Engineer: The surface this antibody Fv covers is a set of helices and neighbouring loops, mixing hydrophobic and charged side chains, on a DUF4219 domain-containing protein from Ophiobolus disseminans. Numbering runs sequentially along each chain.

Target: MASSSALDDQVVSRASVILENQSDWKLWYSMKKQFATVKGVWEYCDPSTTKQPPTVDDEPLDTDSEGKWRKWEIKTNAQRSTLKAIGEVNLEIMRTVARSKLHLIADLLWRC

Starting Fv: VH: DVQLQESGPGLVKPSQSLSLTCTVTGYSITDAINLNWIRQFPGNKLEWMGYIFFEGNTNYNPSLKSRISITRDTSKNQFFLQLNSVTTEDTATYYCAIITLDGLYWGQGTLVTVSA VL: DIVLTQSPTIMSVSPGEKVTLTCSASSSVNSYGFYWYQQKPGSSPKVWIYSASELESGVPARFSGSGSGTSYSLTISSMEAEDAASYFCLQRSSFPFTFGGGTKLELK

In silico complex, binder last:
């Protein structure tokens, strides 16, 4: 079975709308909202909110406990996974928008 | 083709509410991405006040969040600004603007003076 | 809030001279959401450059824009009288959307 990522790209590409004309705006937006929702990151992409993407915490000190290092590792991996998903949404948006139109949706690019 | 016109009282007393209408012709506001209000103070400093998104959600500048309301009436092709509890520091030229896939369109601006 | 700082506040330039206006951001800005506006007295601001480097339709080829992250510039290769105006930078990739304080470009 193809990876879910490869299969998702194939299905999305066939159904994707390239944002070039005003008549495509609402459908394109709906499809990108769904894509970000599936990735679990719509809350960072939603133009009606100001929620910021996570940042990666600094490494603990060498003298810190193993418990503190494990908590840091778990949190940092979750933050990196979220940032990766946000990046994937940004790439999907850039891939599906005509270059001359990107600036008109700049706040969506910023959100993701 | 596309024209935006701000209208409303040019003089407002302190502690009252400022209410403005943006009338859009040549473009349906239901087709716009978002509908914005921007103001320009004496001395030319510009401030984005907020927008109403095409789905109806709003996003406001935090400096104004407790005082600002942006609404629309799609049947009249108009959108509105209400700014409560104004002071003389709210004296500015107020612009409406829409962002669409066909471009960014600004109104001509209307001066609102807040004075006793 | 991302603070956009424009310098100088006023610049006087002789016809034919090269002009460079700068805009610096307090933190990184997505260049697709970075704009330059031109405003003449009595008129609303007009988009002049979008996506940091793309000229709006009708803008003379002597204008160019560049930059990324926290540092952006607008260049006029040879100053013309009609270029005298106030120029504002805008970012709209981070809420709230913010403008720079402007540079008034004058003909010497």
């Amino acid at each position: 079975m193809a990876s879910s990522s490869a299969l998702d790209d194939q299905v999305v590409s066939r159904a994707s709308v390239i944002l070039e004309n005003q008549s495509d705006w609402k459908l394109w937006y709906s499809m990108k909202k769904q894509f970000a929702t599936v990735k679990g990151v719509w809350e960072y992409c939603d133009p009606s909110t100001t929620k910021q993407p996570p940042t990666v915490d600094d490494e603990p000190l060498d003298t810190d406990s193993e418990g503190k290092w494990r908590k840091w590792e778990i949190k940092t991996n979750a933050q990196r996974s979220t940032l990766k998903a946000i990046g994937e949404v940004n790439l999907e948006i850039m891939r599906t928008v005509a270059r001359s139109k990107l600036h008109l949706i700049a706040d969506l690019l910023w959100r993701c | 083709d596309v024209q935006l016109q701000e209208s409303g009282p040019g003089l407002v007393k302190p502690s009252q509410s400022l209410s403005l209408t943006c009338t859009v012709t040549g473009y349906s506001i239901t087709d716009a991405i978002n509908l914005n209000w921007i103001r320009q103070f004496p001395g030319n400093k510009l401030e984005w006040m907020g927008y109403i998104f095409f789905e109806g959600n709003t996003n406001y500048n935090p400096s104004l969040k407790s005082r600002i309301s942006i609404t629309r009436d799609t049947s009249k092709n108009q959108f509105f600004l209400q700014l409560n509890s104004v002071t003389t520091e709210d004296t500015a030229t107020y612009y409406c603007a829409i962002i669409t896939l066909d471009g960014l369109y600004w109104g001509q601006g209307t001066l609102v003076t807040v004075s006793a | 809030d991302i603070v956009l700082t424009q310098s100088p506040t006023i610049m006087s330039v002789s016809p034919g001279e090269k002009v460079t206006l700068t805009c610096s951001a307090s933190s990184s800005v997505n260049s697709y959401g970075f704009y330059w506006y031109q405003q003449k007295p009595g008129s609303s601001p007009k988009v002049w450059i979008y996506s940091a480097s793309e000229l709006e339709s009708g803008v003379p080829a002597r204008f160019s824009g560049s930059g990324s992250g926290t540092s952006y510039s607008l260049t006029i290769s040879s100053m013309e009288a009609e270029d005298a105006a106030s120029y504002f930078c805008l970012q709209r990739s981070s809420f709230p959307f913010t403008f720079g304080g402007g540079t008034k470009l004058e003909l010497k």

Analyst: The structures, and every change in binding, come from prediction and not from measurement.

Engineer: What happens with VH I33V in CDR-H1 and VH N59T in CDR-H2?

Analyst: The pair is predicted to be neutral, so the baseline stays. Valine, though shorter, still rests against target W25. Threonine drops the hydrogen bond to the target's P47 backbone, which suggests that bond is dispensable.

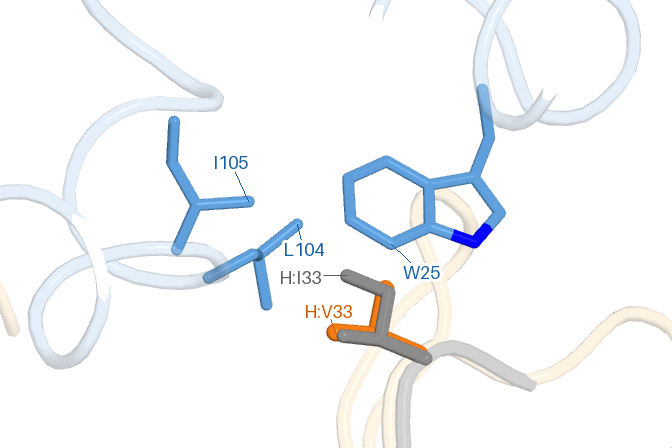
VH I33V beside target W25, L104 and I105, with the old side chain gray, the new one orange and target residues blue. In every panel, a dashed line is a polar contact in that particular model; the text follows the consensus of the predictions, so the two can differ.

Engineer: And VH Y51L in CDR-H2, with VH D102G in CDR-H3?

Analyst: The modelled interaction is about unchanged. Leucine gives up the tyrosine's hydrogen bonds to target D107 and the P47 backbone, while VH 102 stays peripheral. A new salt bridge from VH D31 to target K26 may compensate.

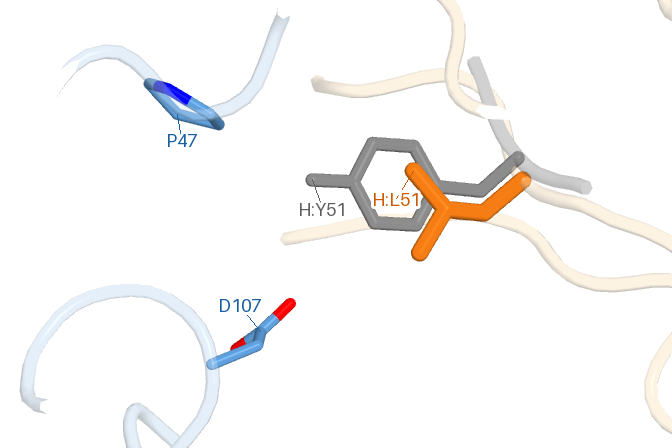
VH Y51L with target P47 and D107.

Engineer: What about VH Y27S and VL Y32M, in each chain's first CDR?

Analyst: This variant is predicted to bind about as tightly. Serine no longer reaches target Q22. Methionine keeps target L102 and trades M94 and R99 for L109, staying on largely hydrophobic ground.

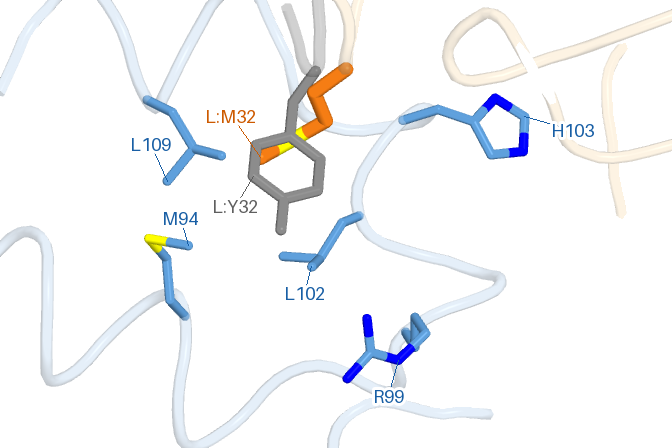
VL Y32M among target M94, R99, L102 and L109.

Engineer: Take VH N59E with VL N30F in CDR-L1.

Analyst: They are predicted to be neutral. Glutamate exchanges the hydrogen bond to target P47 for a salt bridge with R111, and phenylalanine finds no lasting partner. Exposed salt bridges often gain little, since water competes for both charges.

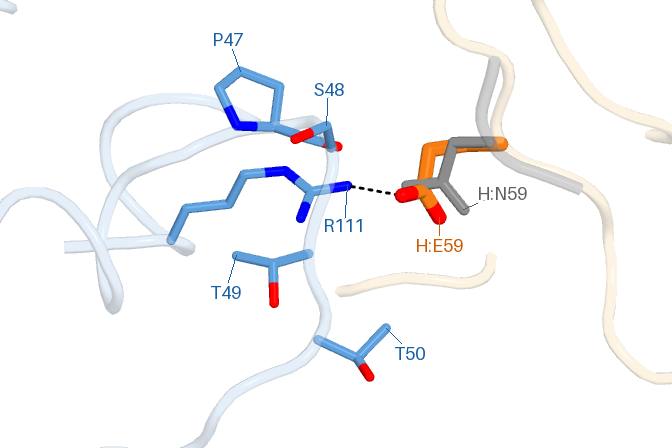
VH N59E near target P47 and R111.

Engineer: How do VL Y32F and Y35T, both in CDR-L1, fare?

Analyst: Predicted binding holds steady. Phenylalanine keeps target M94 and L102 but cannot hydrogen-bond to R99. Threonine loses the tyrosine's whole hold on target H103, and the contacts don't explain why that is tolerated.

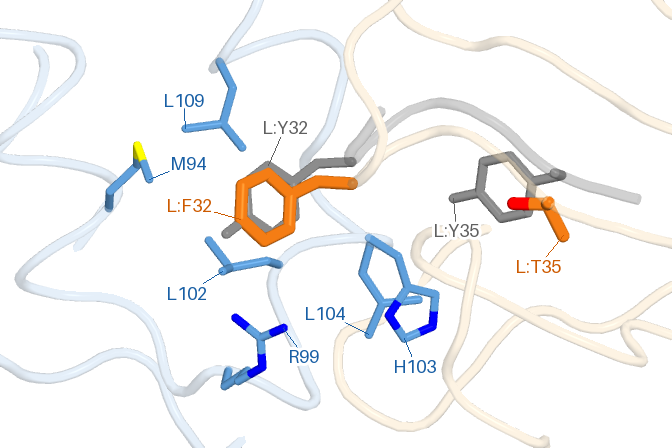
VL Y32F and Y35T with target M94, R99, L102 and H103.

Engineer: And VL Y32W with VL S51D in CDR-L2?

Analyst: The modelled interaction stays level, leaving the starting design as the baseline. Tryptophan lies against target L102 and A106, releasing M94 and R99, while aspartate takes up R99 in a salt bridge. It looks like an even exchange.

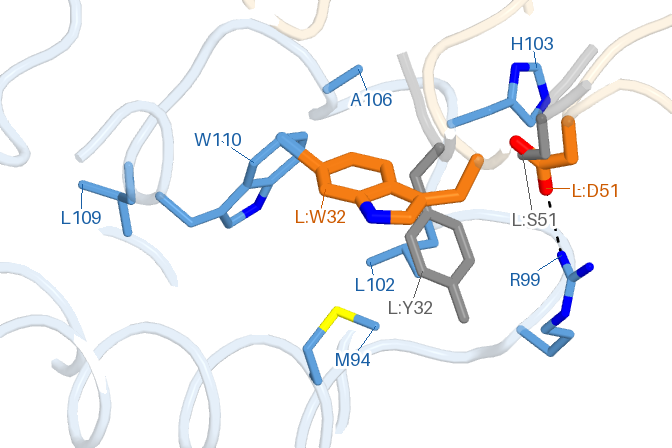
VL Y32W and S51D near target R99, L102 and A106.

Engineer: What comes of VH N34F in CDR-H1 with VH Y51F?

Analyst: This variant is predicted to bind more tightly and becomes the baseline. VH N34 only grazed target D107, whereas phenylalanine meets both D107 and P47. VH F51 swaps its hydrogen bonds for nonpolar contact with target P47. Aromatic rings suit proline's flat surface, a plausible reason, though neither mutation is tested alone. VH E55 also gains a salt bridge to target K33 and a hydrogen bond to Y29.

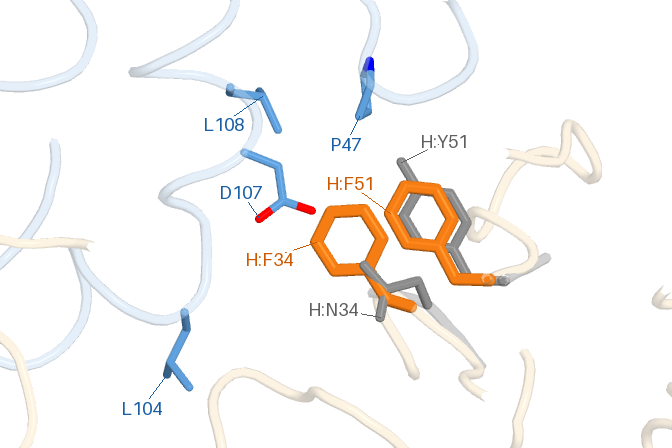
VH Y51F and N34F around target P47 and D107.

Engineer: What about VH L104I and VL F97W, in each chain's third CDR?

Analyst: The modelled interaction gets stronger, and both join the baseline. Isoleucine preserves the contact with the target's own L104. Tryptophan still touches target D107 and adds a hydrogen bond to it. Its ring NH is a donor that phenylalanine lacks, which may help, but the pair shares the credit.

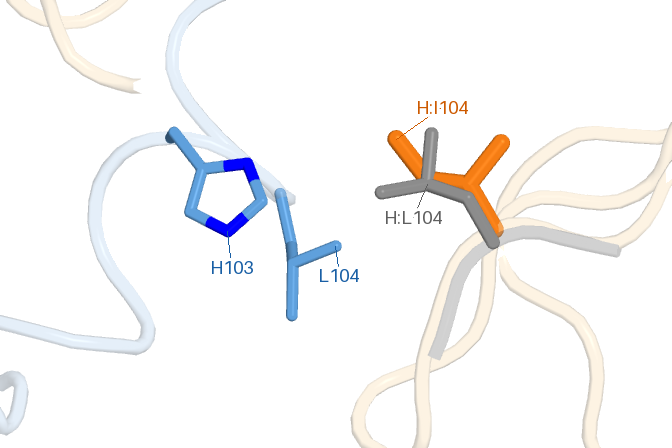
VH L104I beside target H103 and L104.

Engineer: Now VH I33M, with VL Y50D in the framework?

Analyst: They are predicted to be strongly deleterious. Methionine still meets target W25 and aspartate still meets H103, but VH F34 slips off target D107 and VH F51 off P47. The longer chain may disturb those rings, or aspartate may be a poor substitute for a broad aromatic face.

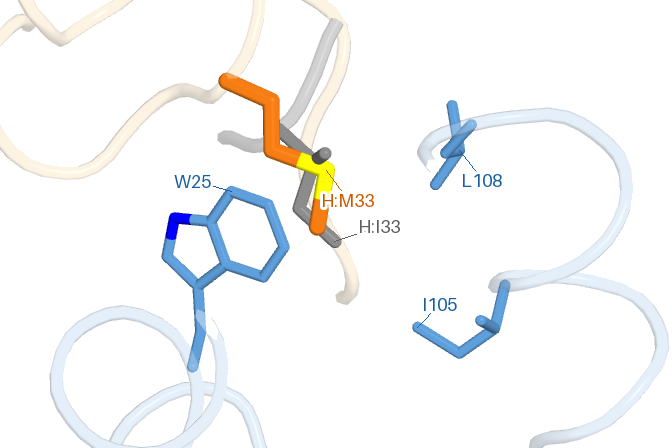
VH I33M with target W25, I105 and L108.

Engineer: Consider VH Y27R and N59S together with VL N30Q and G33A.

Analyst: The set is predicted to be beneficial, and all four carry forward. Arginine keeps the hydrogen bond to target Q22, and serine relinquishes the one to P47. VL Q30 makes no lasting contact, and VL A33 only brushes target A106. The gain may be indirect: VH F51 now reaches target D107 and W110, and VH N57 hydrogen-bonds to target D46.

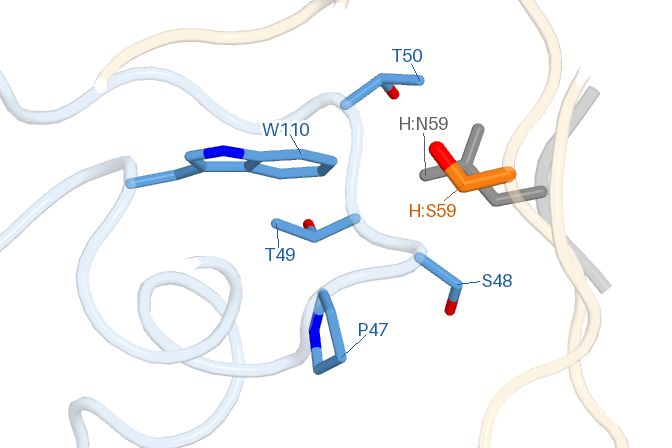
VH N59S near target P47, S48 and W110.

Engineer: What follows from VH F54Y, S59H and L101N, plus VL S93Y?

Analyst: The variant is predicted to bind much more weakly. VH L101 in CDR-H3 nestled among target L19, N21, Q22, W25 and K101. Polar asparagine loses L19, N21 and the backbone hydrogen bond to Q22, making it the likeliest cause. VH Y54 keeps the old contacts, VH H59 bonds to the target's S48 backbone, and VL Y93 leans on target W110.

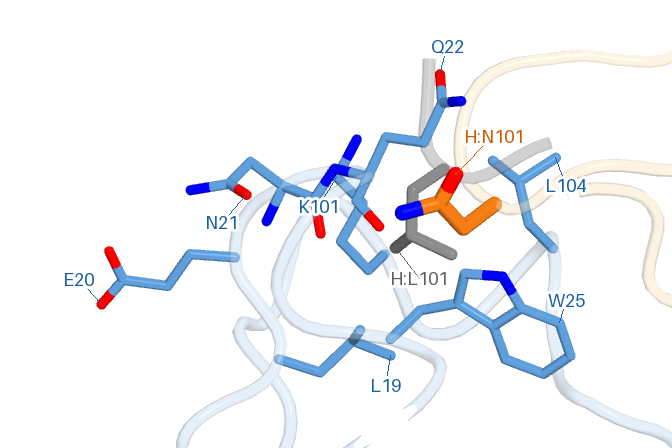
VH L101N among target L19, N21, Q22, W25 and K101.

Engineer: And VH D31H in CDR-H1 with VL Y32V?

Analyst: The modelled interaction gets weaker. Histidine keeps aspartate's contacts with target Q22. VL Y32 spanned target M94, L102, A106 and L109, but valine reaches only L102 and H103, so it is probably too small for this patch.

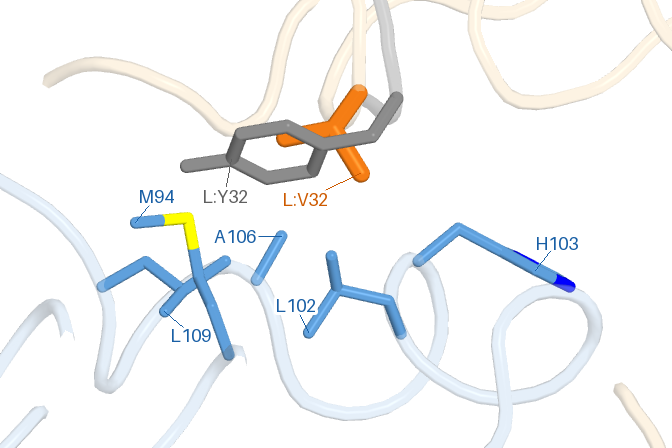
VL Y32V with target M94, L102, H103, A106 and L109.

Engineer: How about VH I33L with VL Y32L?

Analyst: These are predicted to be deleterious. VH L33 keeps target W25 but loses I105. VL L32 touches target L102, H103 and W110, abandoning M94, A106 and L109. Methionine, phenylalanine and tryptophan were tolerated there on the starting baseline, so reach may matter more than hydrophobicity alone.

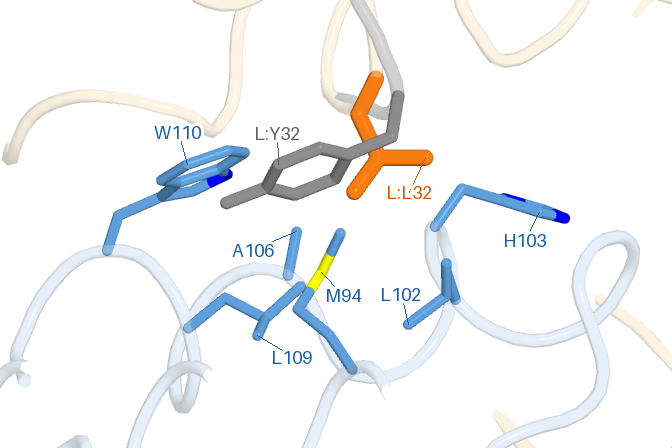
VL Y32L near target M94, L102, H103, L109 and W110.

Engineer: What if VH F34N accompanies VL R92Y, F95R and W97Y in CDR-L3?

Analyst: The modelled interaction gets far weaker. VL R92 formed a salt bridge with target D107 and hydrogen bonds to the H103 and L104 backbone; tyrosine merely rests against L104 and A106. VL R95 bridges to target D107 instead, but sits near the like charge of R111. VL Y97 lacks the hydrogen bond to target D107, and VH N34 disengages, so the blame cannot be separated.

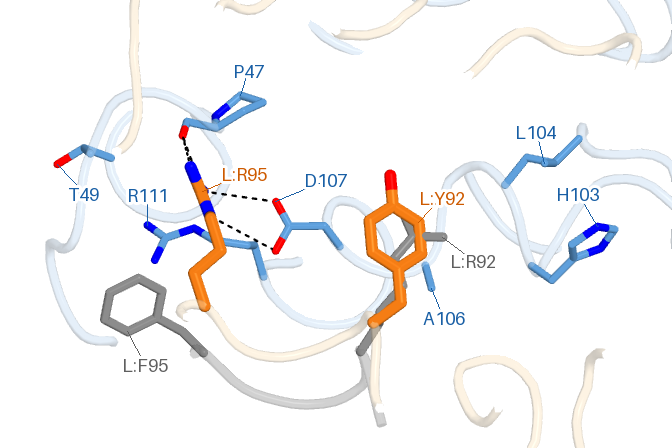
VL R92Y and F95R with target H103, L104, D107 and R111.

Engineer: Take VH D31Y, F53L and S59R with VL R92T.

Analyst: This combination is predicted to bind far more weakly. Threonine loses VL R92's polar network. VH L53 in CDR-H2 keeps target P47 but sheds W25, Y29 and L108. VH R59 hydrogen-bonds to the target's P47 and T49 backbone, yet approaches positive R111. VH Y31 adds contact with target K26, apparently too little to compensate.

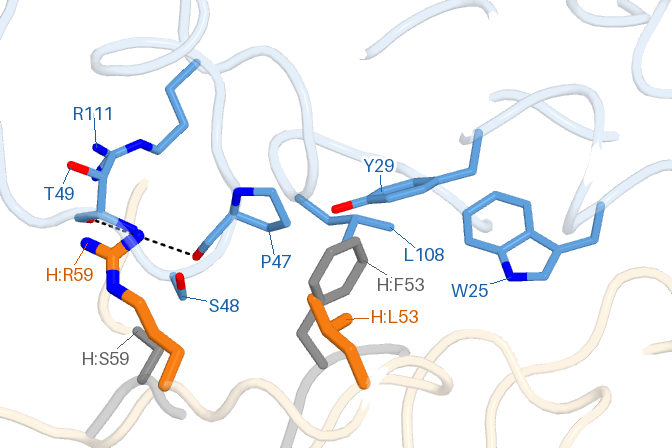
VH S59R and F53L with target W25, Y29, P47, T49 and R111.

Engineer: And VH S59L, T100E and D102Q with VL F95Y?

Analyst: They are predicted to be highly deleterious, despite new contacts. VL Y95 hydrogen-bonds to target D107 and the P47 backbone, and VH L59 meets target S48 and T50. Both CDR-H3 mutations stay peripheral. VH F51 loses target D107 and W110, and VH F53 loses W25, so crowding is possible, but the contacts don't settle the cause.

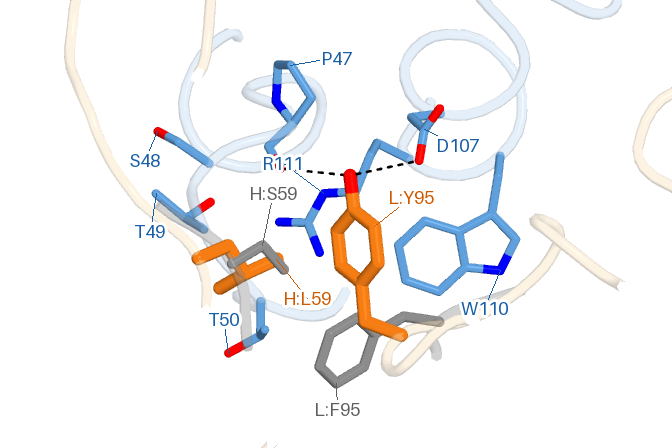
VL F95Y and VH S59L near target P47, S48, T50, D107 and W110.

Engineer: What about VH N57R in CDR-H2 with VL R92E?

Analyst: The modelled interaction gets much weaker. VH R57 replaces hydrogen bonds to target D46 and S48 with a salt bridge to D46. VL E92 loses the arginine's network and is probably repelled by target D107. Every variant lacking VL R92 falls sharply in predicted binding, though each carries other mutations.

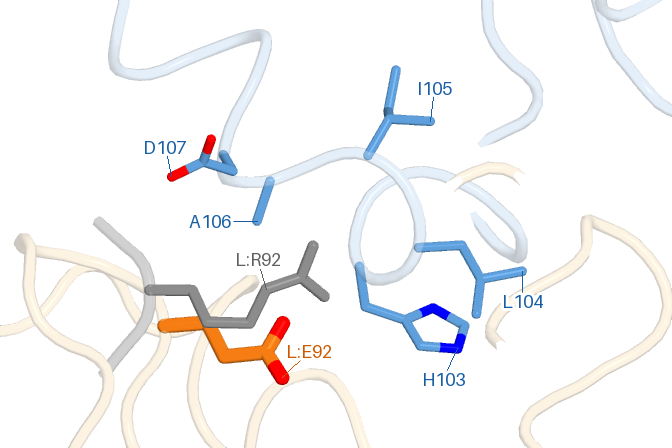
VL R92E beside target H103, L104 and D107.

Engineer: Which design comes out best overall?

Analyst: The one with VH Y27R, N34F, Y51F, N59S and L104I, plus VL N30Q, G33A and F97W. It is predicted to bind far more tightly than the start, with a confidently modelled interface.

Final Fv: VH: DVQLQESGPGLVKPSQSLSLTCTVTGRSITDAIFLNWIRQFPGNKLEWMGFIFFEGNTSYNPSLKSRISITRDTSKNQFFLQLNSVTTEDTATYYCAIITLDGIYWGQGTLVTVSA VL: DIVLTQSPTIMSVSPGEKVTLTCSASSSVQSYAFYWYQQKPGSSPKVWIYSASELESGVPARFSGSGSGTSYSLTISSMEAEDAASYFCLQRSSFPWTFGGGTKLELK

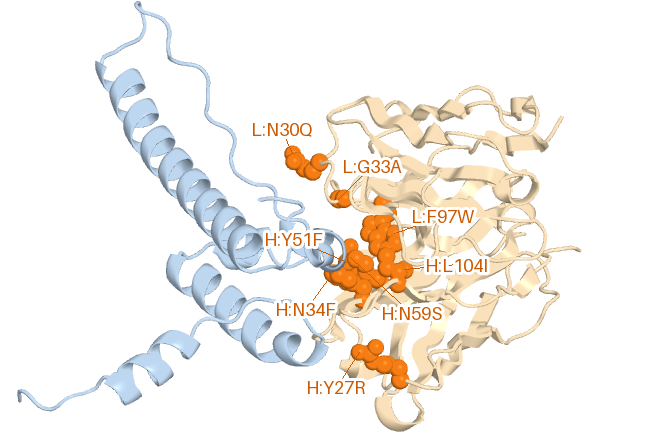
The whole final complex, with the target pale blue, the binder pale orange and side chains that differ from the start as orange spheres.

Engineer: So what does this target want from a binder?

Analyst: The predictions favor aromatic rings at VH 34 and 51 around target P47, and arginine at VL 92 with tryptophan at VL 97 to engage target D107. Around target W25, they favor keeping VH I33, F53 and L101. VL 32 suits a large side chain across the patch at target L102, VL 50 its tyrosine against target H103, and VH 59 a small residue.

They argue against replacing VL R92, making VH 101 polar, putting valine or leucine at VL 32, and placing positive charge near target R111. These lessons are inferred from combined mutations, and added polar contacts seem worth little when the hydrophobic fit loosens.